# Fitting a nanobody to the helical face of an Hpt domain

How does a binder grip a surface that is partly greasy and partly charged? This site, on an Hpt domain-containing protein from Pseudomonadota, sets a tryptophan and several small alanines beside acidic, basic and neutral polar side chains. Covering nonpolar groups is generally favorable, but any charge that loses its water needs a new partner.

Target sequence: MTREVIALFRTDAVLRLDAIGEAIRSDDAQALSWASHALVGAAGNVGAVAMQSVGMALETHAKTGVVPVNATQQLERLRGYWEKTRAVLDNWL

Starting nanobody (VHH): QVQLQESGGGLVQAGGSLRLSCAVSGIAVSSFIMYWYRQAPGKQRELVAIILPSGITFYADSAKGRFTISRDNTKNTVYLQMDNLKPEDTAVYYCNAKRGSANYWGQGTQVTVSS

Predicted structure:
Amino acid sequence: MTREVIALFRTDAVLRLDAIGEAIRSDDAQALSWASHALVGAAGNVGAVAMQSVGMALETHAKTGVVPVNATQQLERLRGYWEKTRAVLDNWL
Amino acid sequence: QVQLQESGGGLVQAGGSLRLSCAVSGIAVSSFIMYWYRQAPGKQRELVAIILPSGITFYADSAKGRFTISRDNTKNTVYLQMDNLKPEDTAVYYCNAKRGSANYWGQGTQVTVSS
Repeated sequence: MTREVIALFRTDAVLRLDAIGEAIRSDDAQALSWASHALVGAAGNVGAVAMQSVGMALETHAKTGVVPVNATQQLERLRGYWEKTRAVLDNWL
Repeated sequence: QVQLQESGGGLVQAGGSLRLSCAVSGIAVSSFIMYWYRQAPGKQRELVAIILPSGITFYADSAKGRFTISRDNTKNTVYLQMDNLKPEDTAVYYCNAKRGSANYWGQGTQVTVSS
């Protein structure tokens, strides 16, 4: 995994988490699906499996046309996993 | 009273460019999730691009690298810059604003790309 990929993920992850938050606040399942999809892709590129797993669950549920009742809780889990992932990636830089 | 008015469509040769505008009144474009959709004859309406209140954007695969959604909050207007147009891009293009249960649509603007 190159330093360039790690640096891109760090910036991209913050943006994708913020986009998920915006979609939840707006009660917008379509935006949530697209924002979650983008996070899953970014997490997959760096092997952030826990983030990928939660993001996939959010995306799958949002594709049914609703923002999950627990979406805010799931976003908090994603932010926690981001903190752990960031710490690991910082050791590689 | 909320109004979304698309403009900028027309006839263009393949490889050409168009810039669509969605002029909005009654709501602030910066507070809504703004969409561009398109619908070709006999086909389902499909999502093209999204811009969030934060300015973060997403694109359909068919639009990536060729189309750019943007927003001018001073003019309360959303744009779709379409470059390297192909006959497959021929459709009526719709602007859409969503926030919670609020969901507003424009009337659409025709884009026709000739070979």

All structures and binding effects here come from computation rather than measurement, and they may be mistaken. Residues are numbered sequentially along each chain, not by an antibody scheme. Mutations are always in the binder, and each variant is built on and compared with the best design so far, called the template.

1. Q: Binder Ile50 in CDR2 rests against target Trp34, Leu52 lies on target Ala19 and Glu22, and Arg99 in CDR3 grazes target Ser26. What does I50Y/L52E/R99Y do? A: It brings a large predicted loss, and the binder has no reliable placement. A glutamate at 52 may be repelled by target Glu22, but either new tyrosine could also contribute.

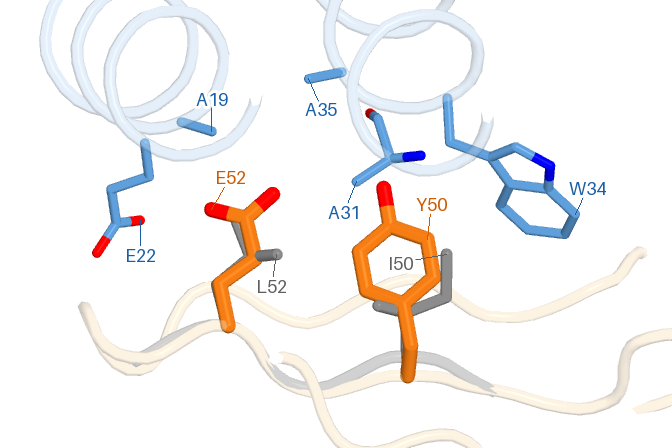
L52E and I50Y laid onto the earlier design's pose near target Ala19, Glu22 and Trp34, with old side chains gray, new ones orange and target residues blue. Each close-up shows one of several predicted models, with close polar atoms joined by dashes; a bond that most other predictions lack is treated as absent in the text.

2. Q: Binder Ile33 in CDR1 touches target Asp28, while Phe58 in CDR2 covers target Ala19, Trp34, Ala35 and Ala38. With the lightly engaged Arg99 also replaced, how does I33Y/F58L/R99N fare? A: Predicted affinity is far lower, with no dependable model of the complex. Leucine may cover the alanine patch less well than a flat ring, though the three effects cannot be separated.

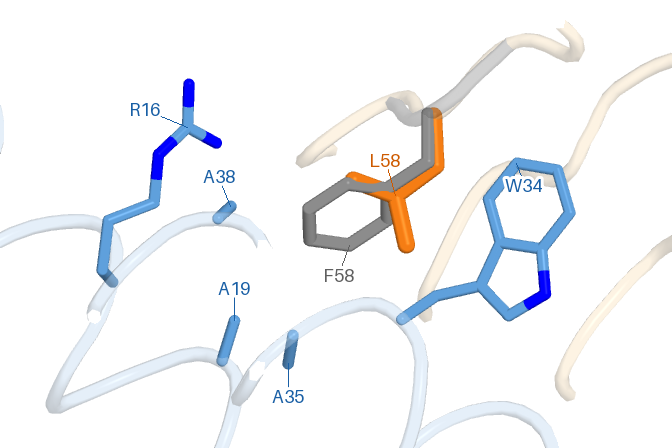
F58L laid onto the earlier design's pose, beside target Ala19, Trp34, Ala35 and Ala38.

3. Q: L52I swaps the leucine against target Ala19 and Glu22 for its isomer. Does the difference matter? A: Yes, the predicted loss is large and the binding geometry becomes uncertain. Since size and hydrophobicity hardly change, shape is the likely cause: isoleucine branches closer to the backbone and may fit the helix poorly.

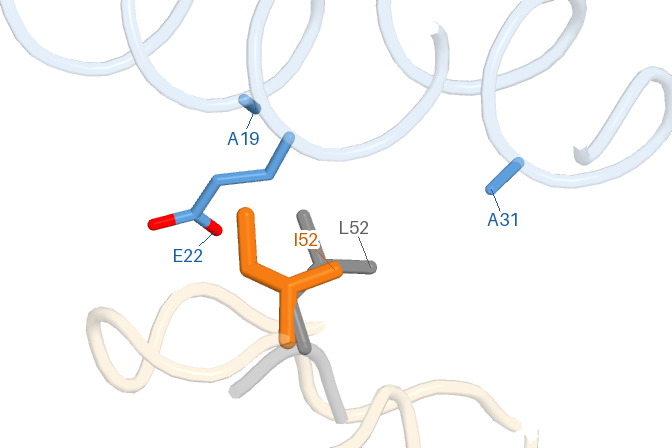
L52I with target Ala19, Glu22 and Ala31.

4. Q: Binder Ser54 in CDR2 hydrogen-bonds to target Glu22 through both its backbone and its side chain. What follows from S54M? A: Predicted affinity falls sharply, and no clear binding mode emerges. Methionine has no hydroxyl to offer the carboxylate, which probably matters, and it also adds bulk.

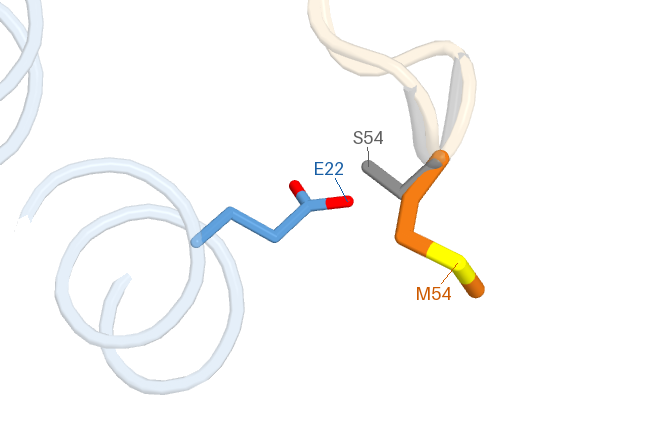
S54M laid onto the earlier design's pose, next to target Glu22.

5. Q: S54A puts a small methyl side chain in place of the same serine facing target Glu22. How does it compare with the template? A: This is also a large predicted loss, without a trustworthy pose. Excess bulk cannot explain it, so the missing hydroxyl is the stronger suspect.

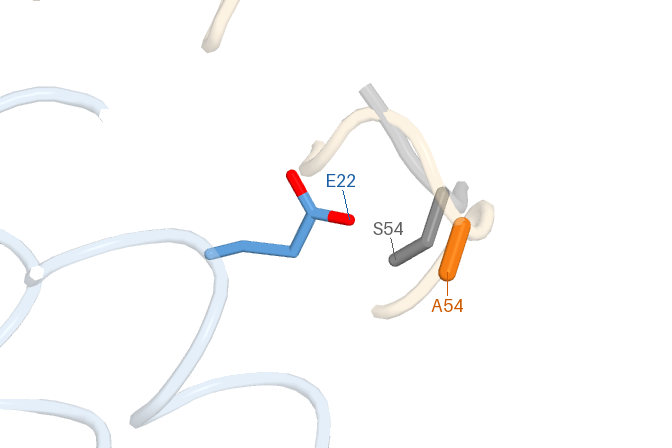
S54A with target Glu22.

6. Q: Binder Pro53 in CDR2 only brushes target Glu22. What happens with P53R? A: Predicted affinity is higher, and this variant becomes the template. Arg53 forms a salt bridge and a backbone hydrogen bond with target Glu22, plus a hydrogen bond to target Ser26, while binder Gly100 loses its backbone bond to that serine. The gain plausibly comes from the positive charge, the backbone NH that proline lacks, or both.

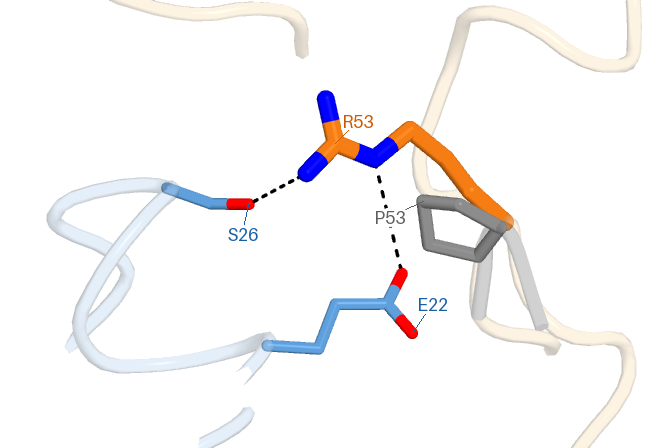
P53R with target Glu22 and Ser26.

7. Q: Binder Ile33 holds a hydrocarbon side chain against target Asp28. What does I33N, which offers a polar amide, do on this template? A: It causes a large predicted loss and leaves the binder's position unresolved. No contacts are available to explain why. In these surroundings, asparagine may not make up for the packing that isoleucine supplies.

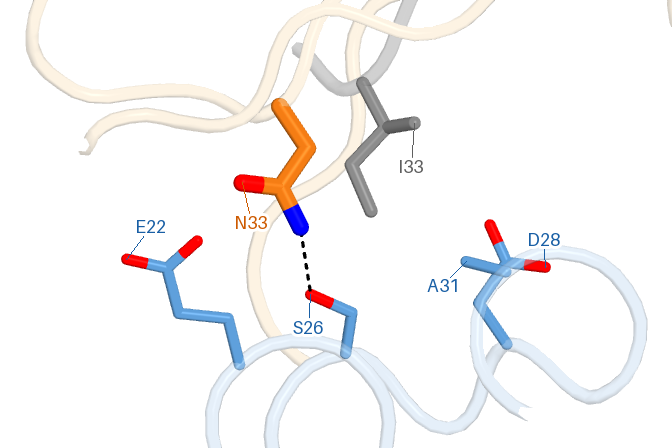
I33N with target Glu22, Ser26, Asp28 and Ala31.

8. Q: I33L keeps the residue against target Asp28 hydrophobic but moves its branch point. What is the result? A: Predicted affinity is much lower. Leu33 still touches target Asp28 and now reaches Ser26 too, so the contacts do not explain the drop. Touching more residues need not mean fitting better.

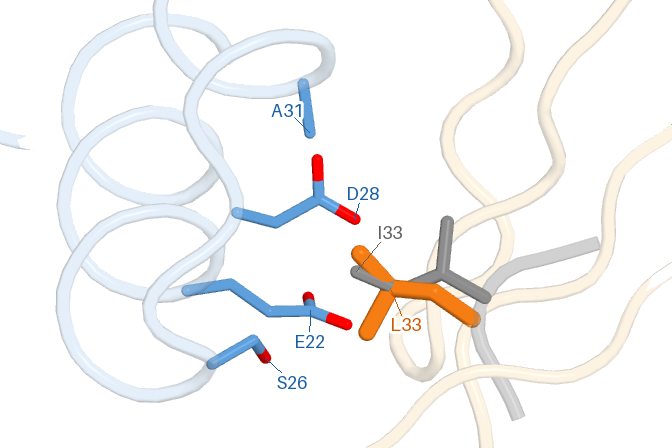
I33L with target Glu22, Ser26, Asp28 and Ala31.

9. Q: In the template, binder Phe58 nestles among target Arg16, Ala19, Trp34, Ala35 and Ala38. What is the effect of adding a hydroxyl through F58Y? A: A large predicted loss follows, and the complex cannot be modelled with confidence. This mostly nonpolar patch may offer the hydroxyl neither room nor a well-placed partner.

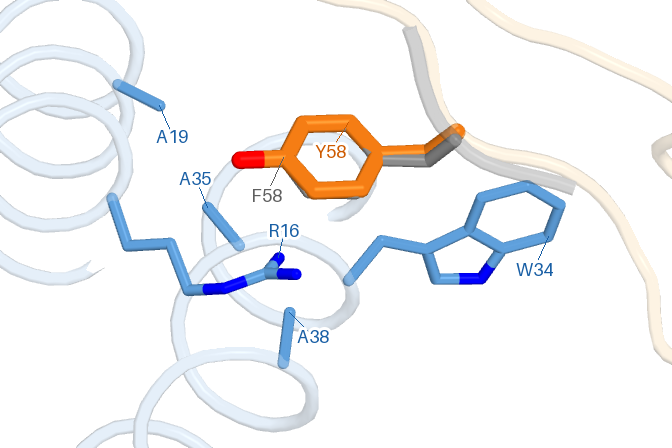
F58Y with target Arg16, Ala19, Trp34, Ala35 and Ala38.

10. Q: S54G removes the side chain that bonds to target Glu22 and gives the backbone more freedom. Where does that leave the design? A: Far lower in predicted affinity, with no settled pose. Glycine, alanine and methionine differ widely in size but all lack a hydroxyl, which suggests that serine's side-chain bond is important.

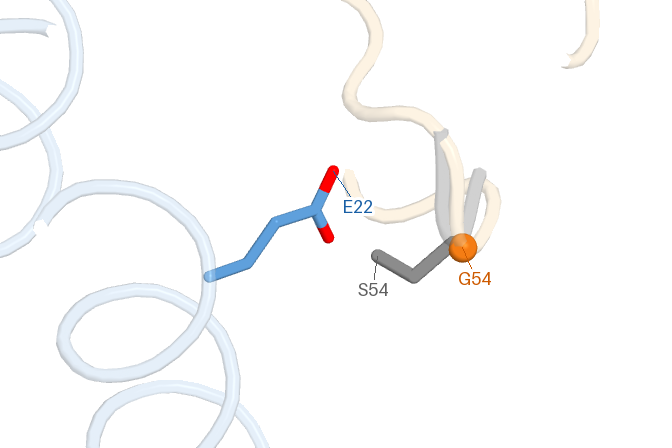
S54G with target Glu22.

11. Q: L52I/S54Y/F58Y alters three CDR2 residues that together span target Glu22, Ala19 and the patch around Trp34. How do they behave in combination? A: The predicted loss is large, and no credible arrangement appears. L52I and F58Y are each unfavorable alone, and nothing here rescues them. The share due to Tyr54 is unknown.

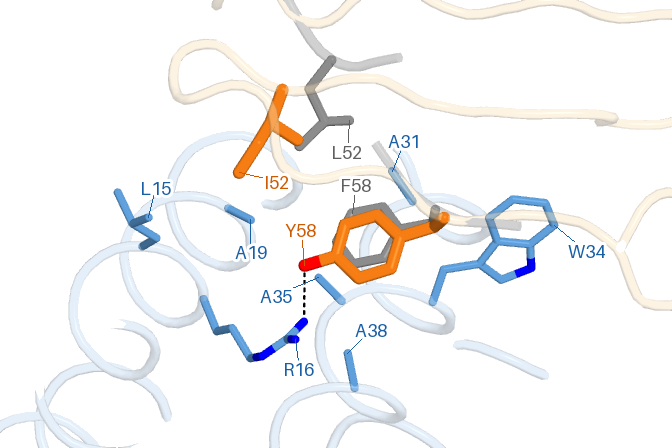
F58Y and L52I with target Arg16, Ala19, Ala31 and Trp34 among the residues drawn.

12. Q: Binder Thr57 in CDR2 makes glancing contact with target Arg16. What does T57A change? A: Predicted affinity stays about level, and the template keeps threonine. Ala57 has no lasting contact with the target, so the original touch probably contributes little.

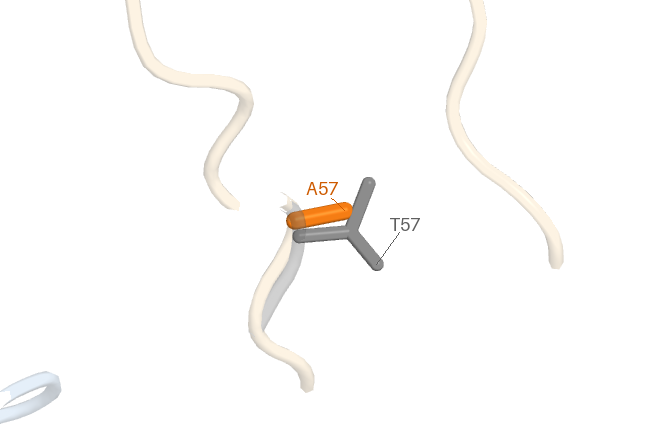
T57A, with no target residue close enough to be drawn.

13. Q: Binder Ala102 in CDR3 has no consistent contact with the target. Does A102S make a difference? A: There is essentially no predicted change, and the mutation is not kept. Ser102 finds no steady partner on the target either, presumably because it lies too far away.

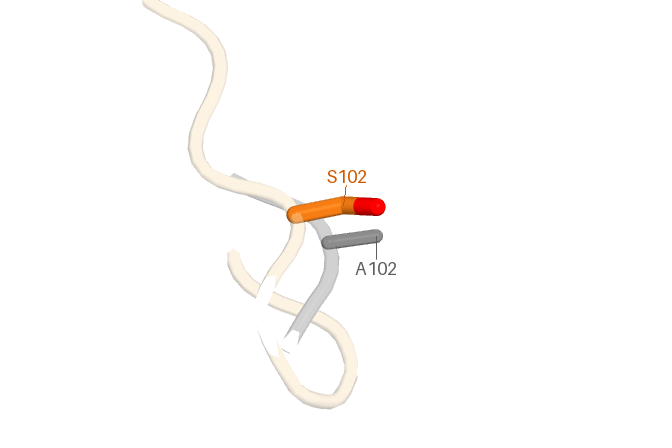
A102S, with no target residue near enough to appear.

14. Q: Binder Ile56 sits on target Ala19, while Tyr59 and Lys98 skim target Trp34 and Asp28, respectively. What comes of I56Y/Y59R/K98N, spread over CDR2 and CDR3? A: Predicted affinity drops steeply, and the binder's placement is unreliable. Tyr56 might crowd the helix, or losing lysine might weaken attraction to the acid, but no single mutation can be blamed.

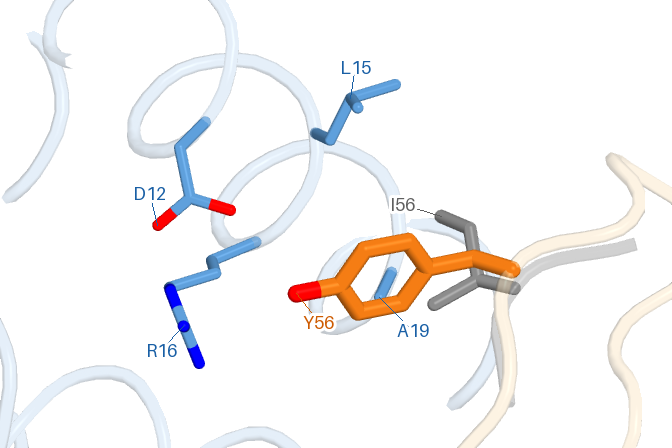
I56Y with target Asp12, Leu15, Arg16 and Ala19.

15. Q: Binder Tyr35 in CDR1 hydrogen-bonds to target Asp28 and leans on target Gln30. How does Y35K fare? A: It gives a predicted gain and joins P53R in the template. Lys35 forms a salt bridge with target Asp28. Elsewhere, binder Ile50 now reaches target Ala31, and binder Lys98 settles against Asp28. A charged partner probably suits this carboxylate better than a neutral hydroxyl does.

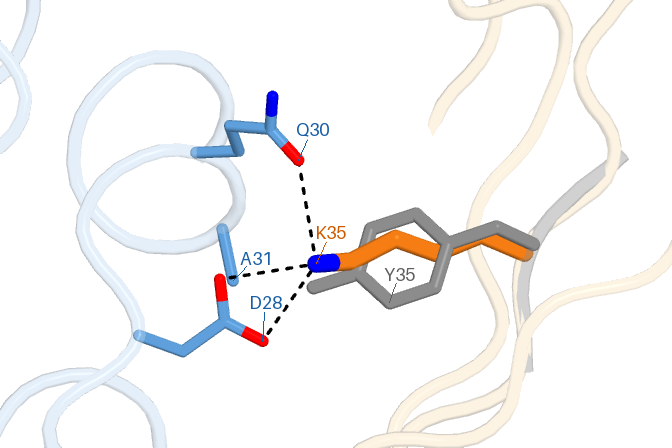
Y35K with target Asp28, Gln30 and Ala31.

16. Q: L52R puts a positive charge where leucine meets target Ala19 and Glu22. Which way does the prediction move? A: Toward much lower affinity, with no well-defined complex. Despite the nearby acid, this position seems to need leucine's nonpolar shape, a reading consistent with the isoleucine and glutamate variants.

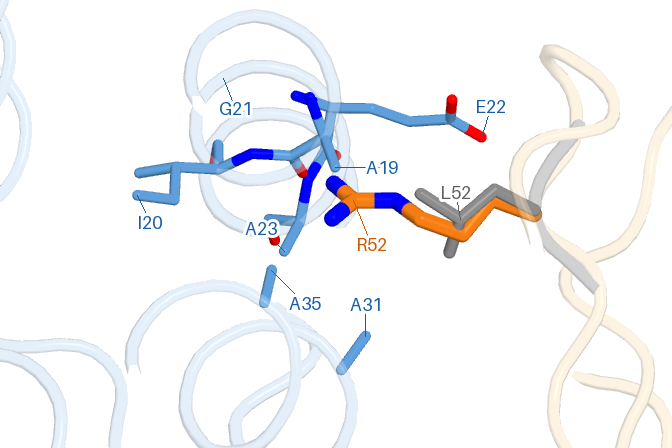
L52R laid onto the earlier design's pose, near target Ala19, Glu22, Ala31 and Ala35.

17. Q: Binder Ala28 in CDR1 has no stable target contact, Ile33 lies against target Asp28, and Tyr59 grazes target Trp34. What does A28T/I33N/Y59F do? A: Predicted affinity is higher, and all three mutations enter the template. Asn33 hydrogen-bonds to target Asp28, Thr28 remains unengaged, and Phe59 still only grazes Trp34. Binder Tyr37 loses its hydrogen bond to target Gln30. I33N alone gives a large predicted loss in variant 7, so context matters. Lys35 may now favor a polar neighbor at the same aspartate, but A28T or Y59F could also be responsible.

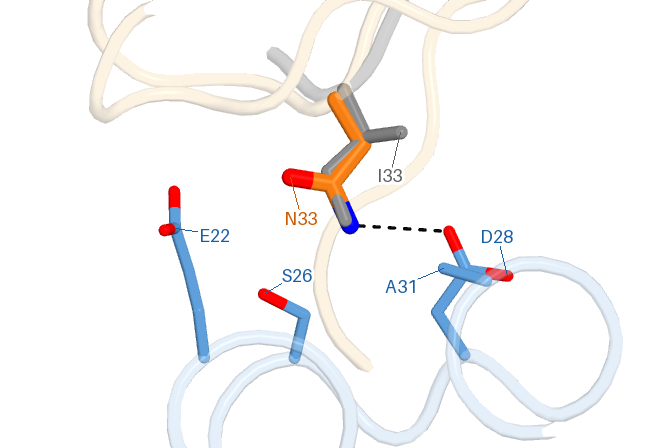
I33N with target Glu22, Ser26, Asp28 and Ala31.

18. Q: Binder Phe59 lies at the fringe of target Trp34. What happens when F59I removes its ring? A: Predicted affinity is about the same, so the template is retained. Ile59 makes similarly faint contact, suggesting that a ring is unnecessary here.

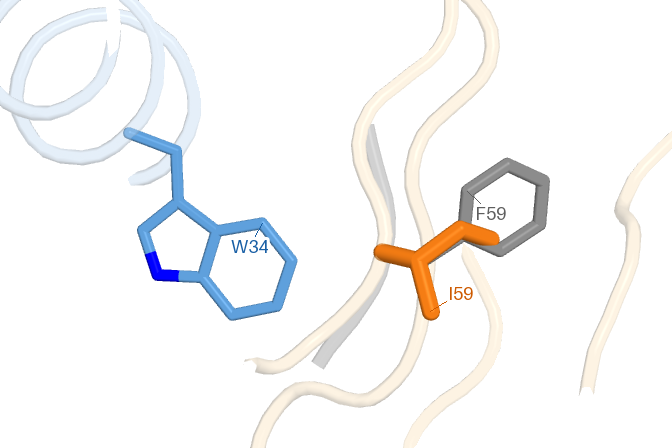
F59I with target Trp34.

The best design overall is variant 17, which carries A28T/I33N/Y35K/P53R/Y59F. It shows a large predicted gain over the starting nanobody, and its interface is modelled with confidence.

Final sequence: QVQLQESGGGLVQAGGSLRLSCAVSGITVSSFNMKWYRQAPGKQRELVAIILRSGITFFADSAKGRFTISRDNTKNTVYLQMDNLKPEDTAVYYCNAKRGSANYWGQGTQVTVSS

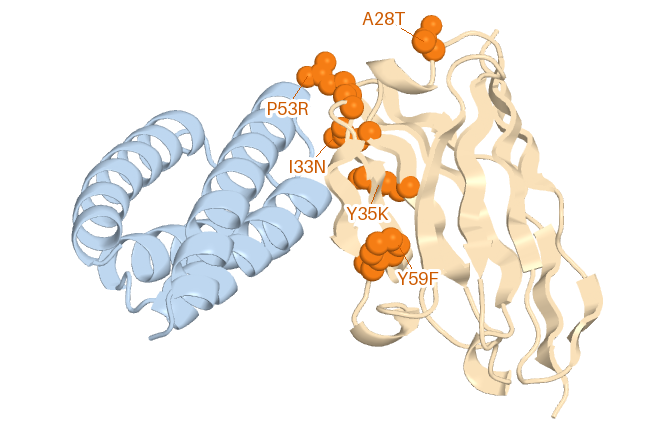
The whole final complex, with the target pale blue, the binder pale orange and side chains that differ from the start as orange spheres.

What does this target want from a binder? The predictions favor polar partners for its two acids, Glu22 and Asp28. At target Asp28, that means a salt bridge from binder Lys35, accompanied in the final design by a hydrogen bond from Asn33 and contact with Lys98. At target Glu22, it means the hydroxyl of binder Ser54 and backbone hydrogen bonds from positions 53 and 54. Arginine is favored over proline at 53, although in the final model it lacks its earlier salt bridge and sits near the like charge of target Arg25. The backbone bond between binder Gly100 and target Ser26 is present again.

On the nonpolar patch, the predictions favor closely fitted hydrophobic side chains: binder Phe58 across target Trp34 and the neighboring alanines, and binder Leu52 against target Ala19. Binder Leu47, Ile50 and Ala60 also meet the tryptophan, and Ile56 meets target Ala19, though none of these four is tested alone. Binder positions 57, 59 and 102 tolerate the single substitutions tried.

The predictions argue against charge or altered branching at binder position 52, losing serine at 54, adding a hydroxyl at 58, and leucine at 33. Asparagine at 33 is favored only in company with the other final mutations, so it should not be assumed to work on its own.